Client: The starting design is this minibinder: SNIPLRPGQTPEEREKENRLLRIMANFAIRLTRRGRSKELVAYVIRKTLPAIKEFEIPQKLINLTKQAIAAAEADDRPEVIAALQEIIRLLS

Its target is a DUF3303 domain-containing protein from a Gammaproteobacteria bacterium: MIFFATYECFPEKKEQAQSFFANMSAEQIAAEMPPNVKLLARYHDVPNGTGITILETDDQEAMTAWTLGWATMCHFPILKPMLDDNAARALIKQLEAGAGS

Predicted starting complex, target first:
């Protein structure tokens, strides 16, 4: 399952969170994701201390573990399931076919 | 709780930090009781170490956290729960 997540640094933690992220070692980067969670993309709005992540997982508790790991410095006001283009097209076609029932 | 305030820290800020650590510890206990993998349990407990350092938490809680991580890696579920319950008690 694909998730769209946003983060927002607490105002008093913005510089700390950005410094931590920028200075993560290769080992810390490799260990950032919990078991069963794949980071597909991440983009940062550095001036505002916000950003977006695209994650893939079927393990909601592992997703929660990831968010708790950042909880001293930011919160995640949006966390929504998403479909890619192909999956969305396939689902829409199925729903249109079912509506004739 | 017996956790000292940092210079300029209010008691309310201290409690907010303590509550976050209790939430993380309780989450790790819940995962352990539900039979989740030792890798996920250890991951959650390890994520408390940076927060403990930032919050200037006493060495006793750092040692208990390291004890809980080692227990999780050894798949010693009773010891994971016992260590995390003591952490929660000291943060209460």

How do they fit together?

Consultant: Every structure and binding outcome here is computed, not measured. The binder's first helix lays Leu20 and Phe27 along the target helix running from Glu61 to Ala71. Its second helix sets Tyr43 against target residues Glu32 to Pro35, while binder Arg34 and Arg36 meet an acidic patch. Each step is compared with the template, the best design so far.

Client: Take I23V+F27L+F55Y. Ile23 grazes target Leu68, Phe27 covers Glu61, Thr64, Ala65 and Leu68, and Phe55 rests on Thr72. Does affinity rise or fall?

Consultant: It is predicted to fall. Val23 still grazes Leu68, but Leu27 keeps only Ala65 and Tyr55 leaves Thr72. Leucine probably cannot span what the ring covers.

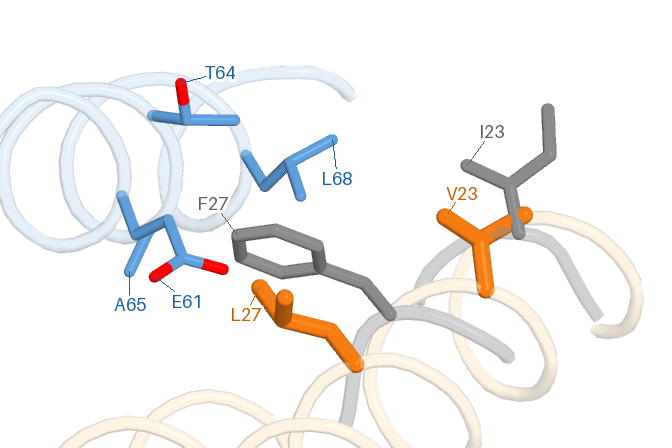
F27L and I23V beside target Glu61, Thr64, Ala65 and Leu68, with old side chains gray, new ones orange and target residues blue. The close-ups each come from a single predicted structure, whose polar contacts are dashed; the text follows the consensus of the predictions, so the two can differ.

Client: In I45V+K66E, neither original residue has a lasting target contact. Would it bind less well than the template?

Consultant: No, it is predicted to bind better, and becomes the template. Neither replacement engages the target, so contacts don't explain the gain.

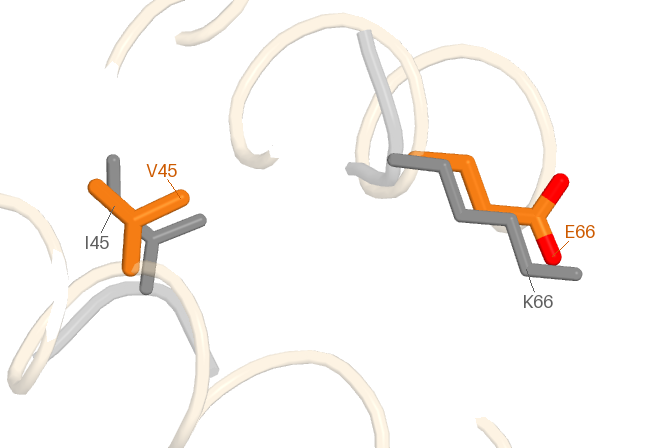
I45V and K66E, with no target residue close enough to draw.

Client: Rate N18V+L61P+A83L, again at positions without stable target contacts.

Consultant: Beneficial, by prediction, so all three carry forward. They stay off the interface, but binder Met24 now meets target Leu68, perhaps through a small shift in the fold.

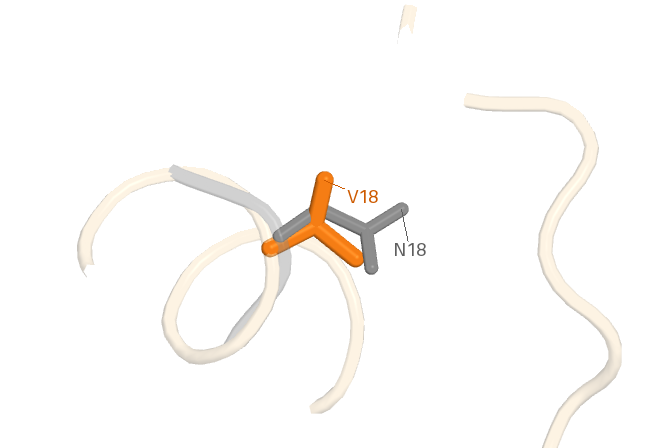
N18V, with no target residue near enough to show.

Client: M24L+L40N changes that methionine and Leu40, which sits against target Pro35 and Ala62. Keep or toss?

Consultant: Toss; predicted binding is far worse, with no reliable placement on the target. A polar amide may suit that nonpolar spot poorly, though losing Met24 could also matter.

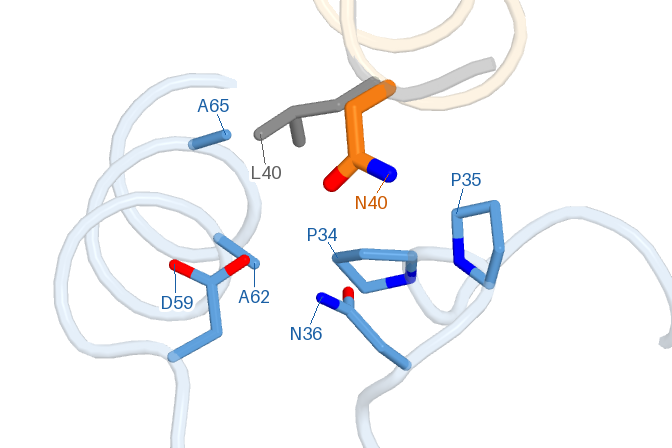
L40N near target Pro35, Ala62 and Ala65.

Client: Consider L31E+R34Q+Y43H. Leu31 touches target Glu61, and Arg34 forms a salt bridge with it. Tyr43 covers Glu32 to Pro35 plus Ala65, hydrogen-bonding to the Glu32 backbone. Does affinity gain or lose?

Consultant: Modelled affinity drops sharply. Glu31 puts like charge beside Glu61, Gln34 loses the bridge, and His43 keeps only the prolines. Repulsion and reduced coverage probably outweigh a new bridge from binder Arg30 to Glu61.

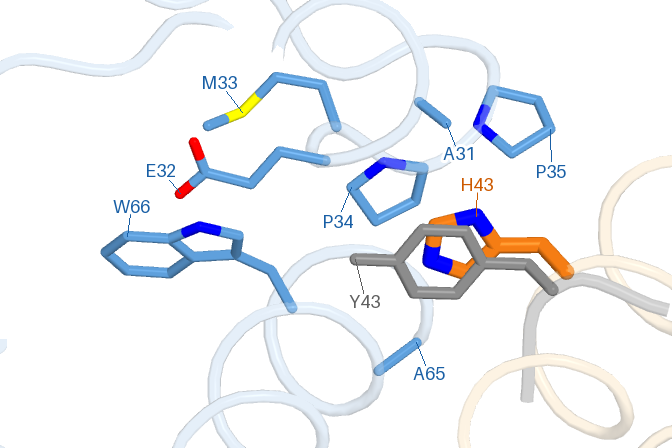
Y43H beside target Glu32, Met33, Pro34 and Pro35.

Client: L40I+Y43W+E54N alters Leu40 and Tyr43, both against target Pro35, and Glu54, which pairs with Lys13 and hydrogen-bonds to Gln16 and Thr72. Would it bind less well?

Consultant: Yes, far less well in the prediction. Ile40 loses Pro35, and Asn54 merely brushes Gln16. Trp43 reaches Trp66 and bonds to the Ala31 backbone instead, but binder Val44 and Lys47 lose their contacts with Ala65 and Gly69. The bulkier ring may displace the second helix.

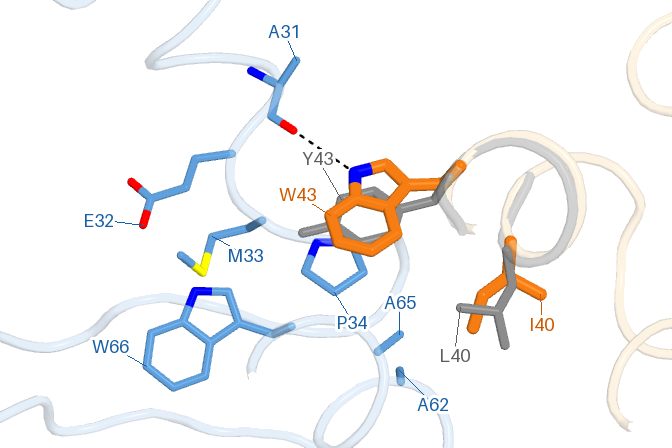
Y43W and L40I near target Ala31, Pro34, Ala62 and Trp66.

Client: Rate P50A+I52A+E54L. Of the originals, only Glu54 engages the target, through those polar bonds.

Consultant: The prediction is beneficial, making this the template. Leu54 gives up the bonds and leans on target Thr72. Nonpolar contact may serve better than a salt bridge competing with water, but the alanines could contribute, and replacing Pro50 may steady the helix.

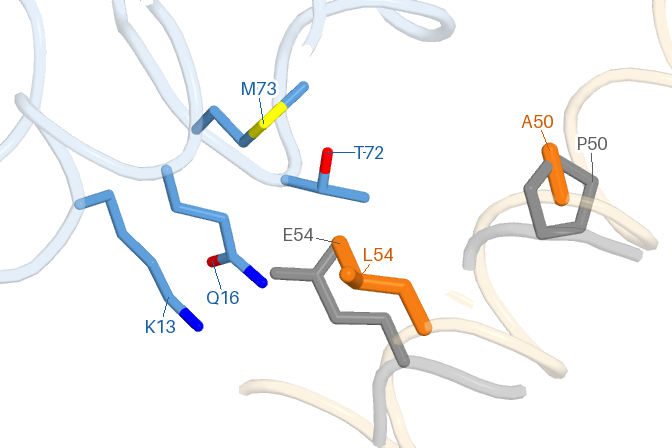
E54L and P50A, with target Lys13, Gln16, Thr72 and Met73.

Client: In L20T+R34N, Leu20 lies against target Ala71 and Thr72, and Arg34 bridges to Glu61. Keep or toss?

Consultant: Toss; computed binding worsens. Neither replacement holds a contact, probably because both are too short.

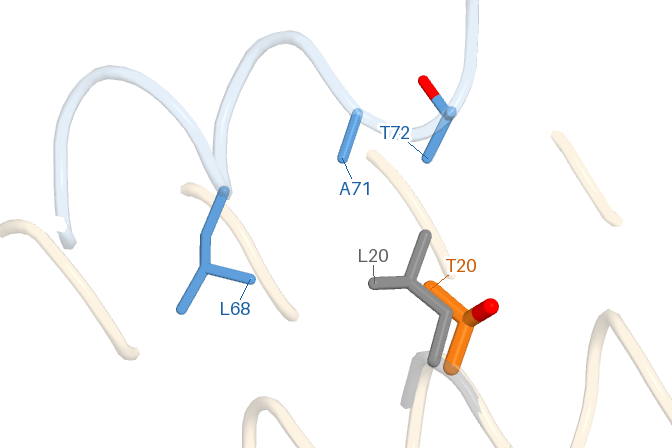
L20T near target Leu68, Ala71 and Thr72.

Client: L40M+L54F replaces the leucines at target Pro35 and Ala62, and at Thr72. Does it gain or lose affinity?

Consultant: Neither; predicted affinity is about the same, and the template stays. Met40 adds Pro34, while Phe54 adds Lys13, Gln16 and Met73. Both sites seem to accept these hydrophobic alternatives without rewarding the extra contact.

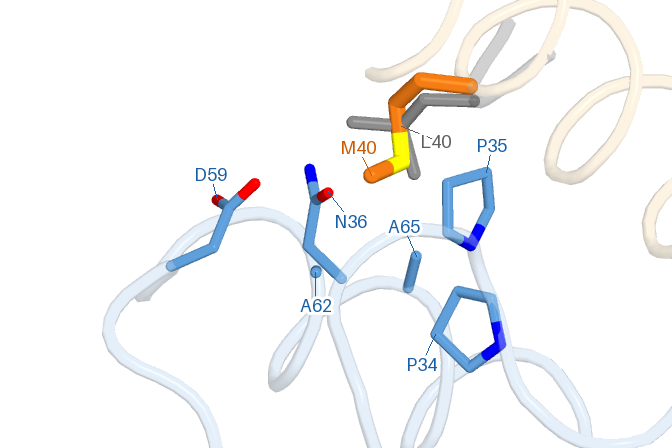
L40M near target Pro34, Pro35 and Ala62.

Client: R34V+L40F+V44Y changes the arginine paired with target Glu61, the leucine at Pro35 and Ala62, and a valine skimming Ala65. Would it bind less well?

Consultant: Yes, it is expected to bind much less well. The salt bridge goes. Both new rings reach Ala65, while binder Tyr43 loses it and Phe27 loses Glu61, suggesting that they crowd their neighbours.

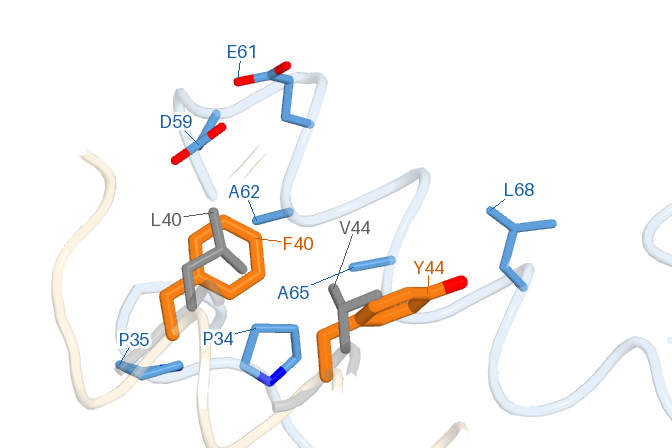
L40F and V44Y near target Pro35, Ala62, Ala65 and Leu68.

Client: Rate F27H+R30N+F55Y. Phe27 spans target Glu61 to Leu68, Arg30 brushes Glu61, and Phe55 meets Thr72.

Consultant: Very harmful, according to the model. Asn30 loses touch, yet Tyr55 keeps Thr72, and His27 keeps its partners and adds a hydrogen bond to the Glu61 backbone. Contacts explain little here; burying a more polar ring may be costly.

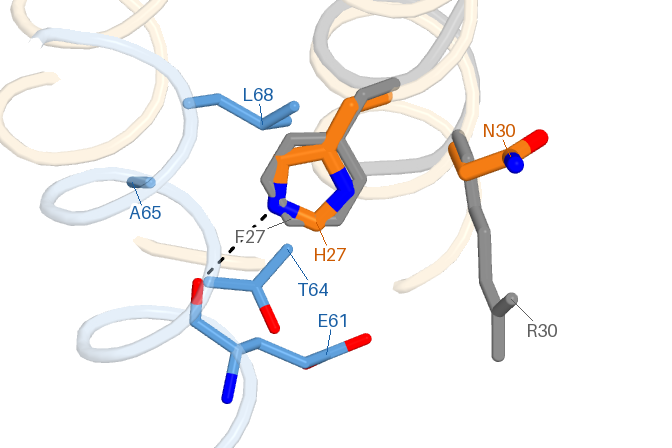
F27H and R30N, with target Glu61, Thr64, Ala65 and Leu68.

Client: L20Q+F27H+R36Q changes Leu20 at target Ala71 and Thr72, Phe27 along the helix, and Arg36, which bridges to Asp59 and Glu61. Keep or toss?

Consultant: Toss; predicted binding is much worse. Gln20 only skims the surface, His27 keeps just Ala65 and Leu68, and Gln36 touches Glu61 without any charge pairing. Nonpolar and ionic contacts probably suffer together.

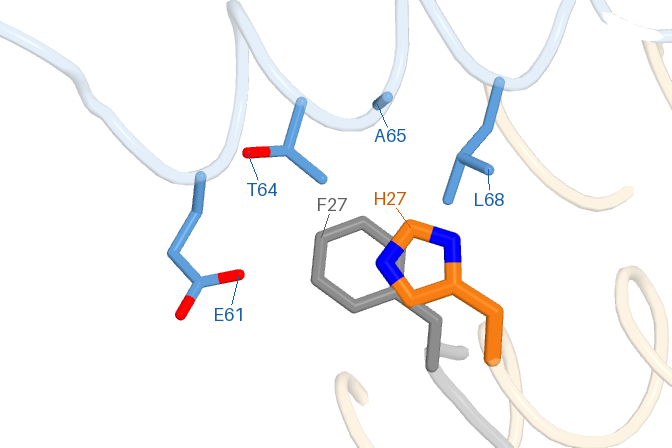
F27H beside target Glu61, Thr64, Ala65 and Leu68.

Client: With F27M+L40V, the ring over target Glu61 to Leu68 changes, as does the leucine at Pro35 and Ala62. Does affinity rise or fall?

Consultant: It falls steeply in the prediction. Met27 keeps only Thr64, and Val40 only Pro35. Being hydrophobic seems insufficient without the right shape and reach.

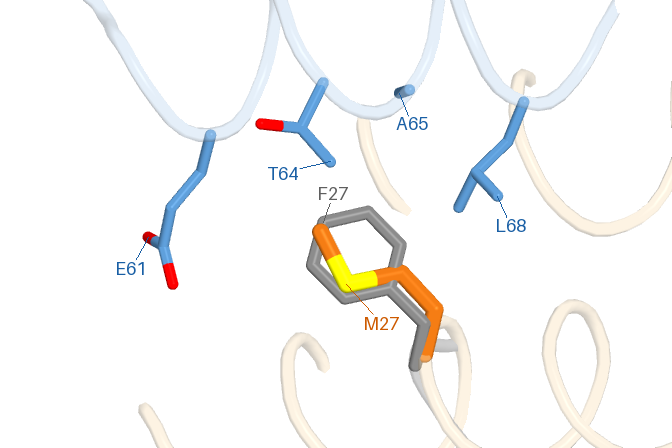
F27M beside target Glu61, Thr64, Ala65 and Leu68.

Client: L20F+R36A+L40I changes the leucines at target Ala71 and Pro35, and the arginine pairing with Asp59 and Glu61. Would it bind less well?

Consultant: Yes, the computed loss is large. Phe20 keeps Ala71 and Thr72, but Ala36 contacts nothing and Ile40 again misses Pro35. Those losses are the likelier causes.

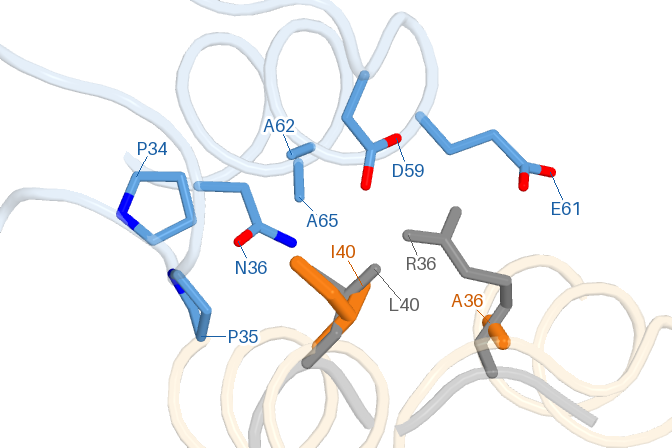
L40I and R36A near target Pro35, Asp59, Glu61 and Ala62.

Client: Rate E39Y+L40D+Y43I. Glu39 grazes target Pro35, Leu40 sits against it, and Tyr43 covers its loop.

Consultant: Severely harmful, as predicted, and no trustworthy bound arrangement emerges. Putting a charge in a nonpolar spot while removing the tyrosine ring may undo the hold on that loop.

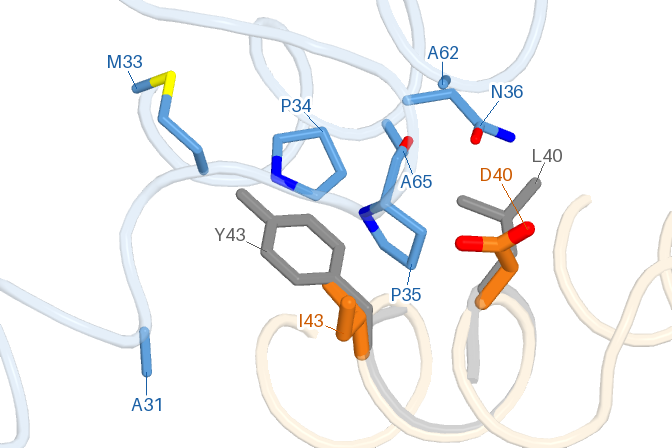
Y43I and L40D, overlaid on the earlier design's pose, near target Pro34, Pro35 and Ala62.

Client: In L20A+R30V+F55Y, Leu20 and Phe55 both meet target Thr72, and Arg30 brushes Glu61. Keep or toss?

Consultant: Toss; modelled binding worsens greatly. Tyr55 keeps Thr72, but Ala20 and Val30 contact nothing, and binder Phe27 loses Glu61. The first helix probably loses support.

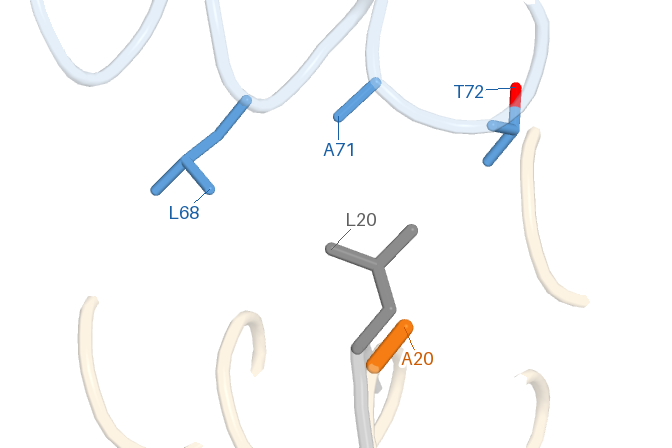
L20A near target Leu68, Ala71 and Thr72.

Client: L20Q+R36K+F55Y changes the same residues at target Thr72, plus the arginine bridging Asp59 and Glu61. Does it gain or lose affinity?

Consultant: It is predicted to lose affinity. Lys36 preserves the bridges and Tyr55 its contact, while Gln20 only grazes Leu68 and Ala71. That points to position 20, without isolating it.

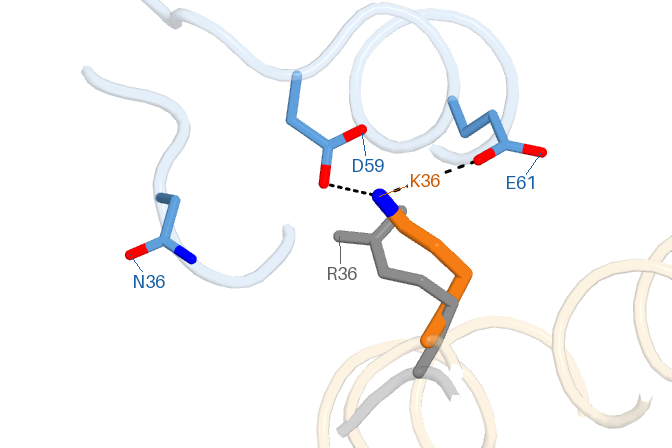
R36K near target Asn36, Asp59 and Glu61.

Client: Y43T+F55L replaces the rings at the target's Glu32 loop and at Thr72. Would it bind less well?

Consultant: Yes, by prediction. Leu55 keeps Thr72, but Thr43 reaches only Pro34 and Pro35. Binder Lys47 takes over the bond to the Glu32 backbone, apparently without making up for the lost coverage.

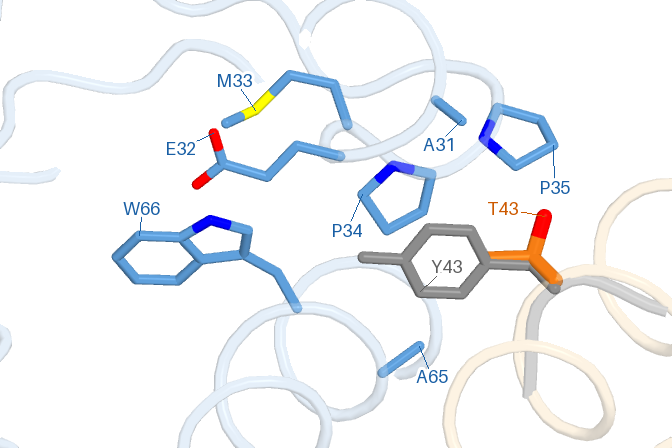
Y43T beside target Glu32, Met33, Pro34 and Pro35.

Client: Rate V18N+V41I+L54M. Neither valine has a lasting target contact, and Leu54 rests on Thr72.

Consultant: Neutral, the prediction says, so the template stays. Asn18 and Ile41 remain off the interface. Met54 adds target Met73, again suggesting that this position accepts various hydrophobic side chains.

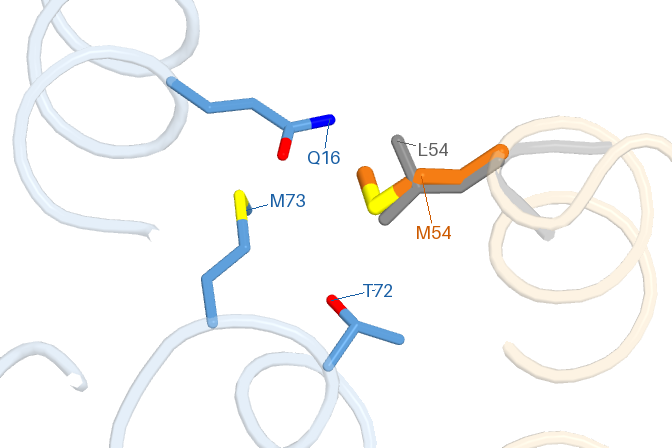
L54M near target Gln16, Thr72 and Met73.

Client: Which design is best overall?

Consultant: The one carrying N18V+I45V+P50A+I52A+E54L+L61P+K66E+A83L. It is predicted to bind far better than the start, with a confidently modelled interface, although only position 54 among these touches the target. Its sequence is: SNIPLRPGQTPEEREKEVRLLRIMANFAIRLTRRGRSKELVAYVVRKTLAAAKLFEIPQKPINLTEQAIAAAEADDRPEVIALLQEIIRLLS

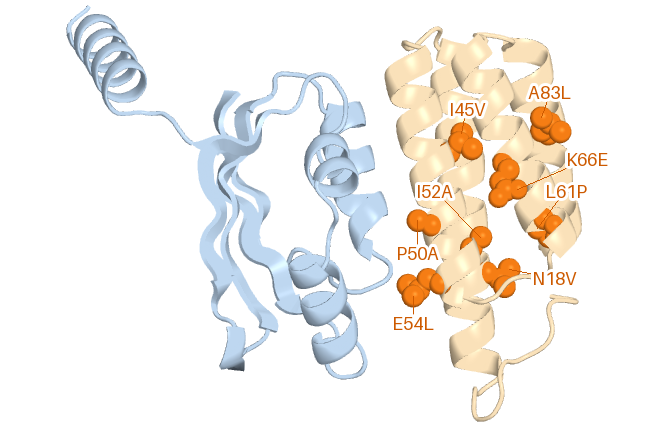
The final complex, with the target pale blue, the binder pale orange and side chains that differ from the start as orange spheres.

Client: What does this target want from a binder?

Consultant: Substitutions came in groups, so individual preferences are inferences. The predictions favor Phe27 across the target's Glu61 to Leu68 surface, Tyr43 over its Glu32 to Pro35 loop, and leucine or methionine at 40 against Pro35 and Ala62. Around target Thr72, they favor Leu20, Phe55 and a hydrophobic residue at 54, whether leucine, methionine or phenylalanine. Arg34 and Arg36 supply positive charge for target Asp59 and Glu61.

They disfavor short or polar side chains at 20, 27, 40 and 43, negative charge beside target Glu61, and extra bulk around binder positions 40 to 44.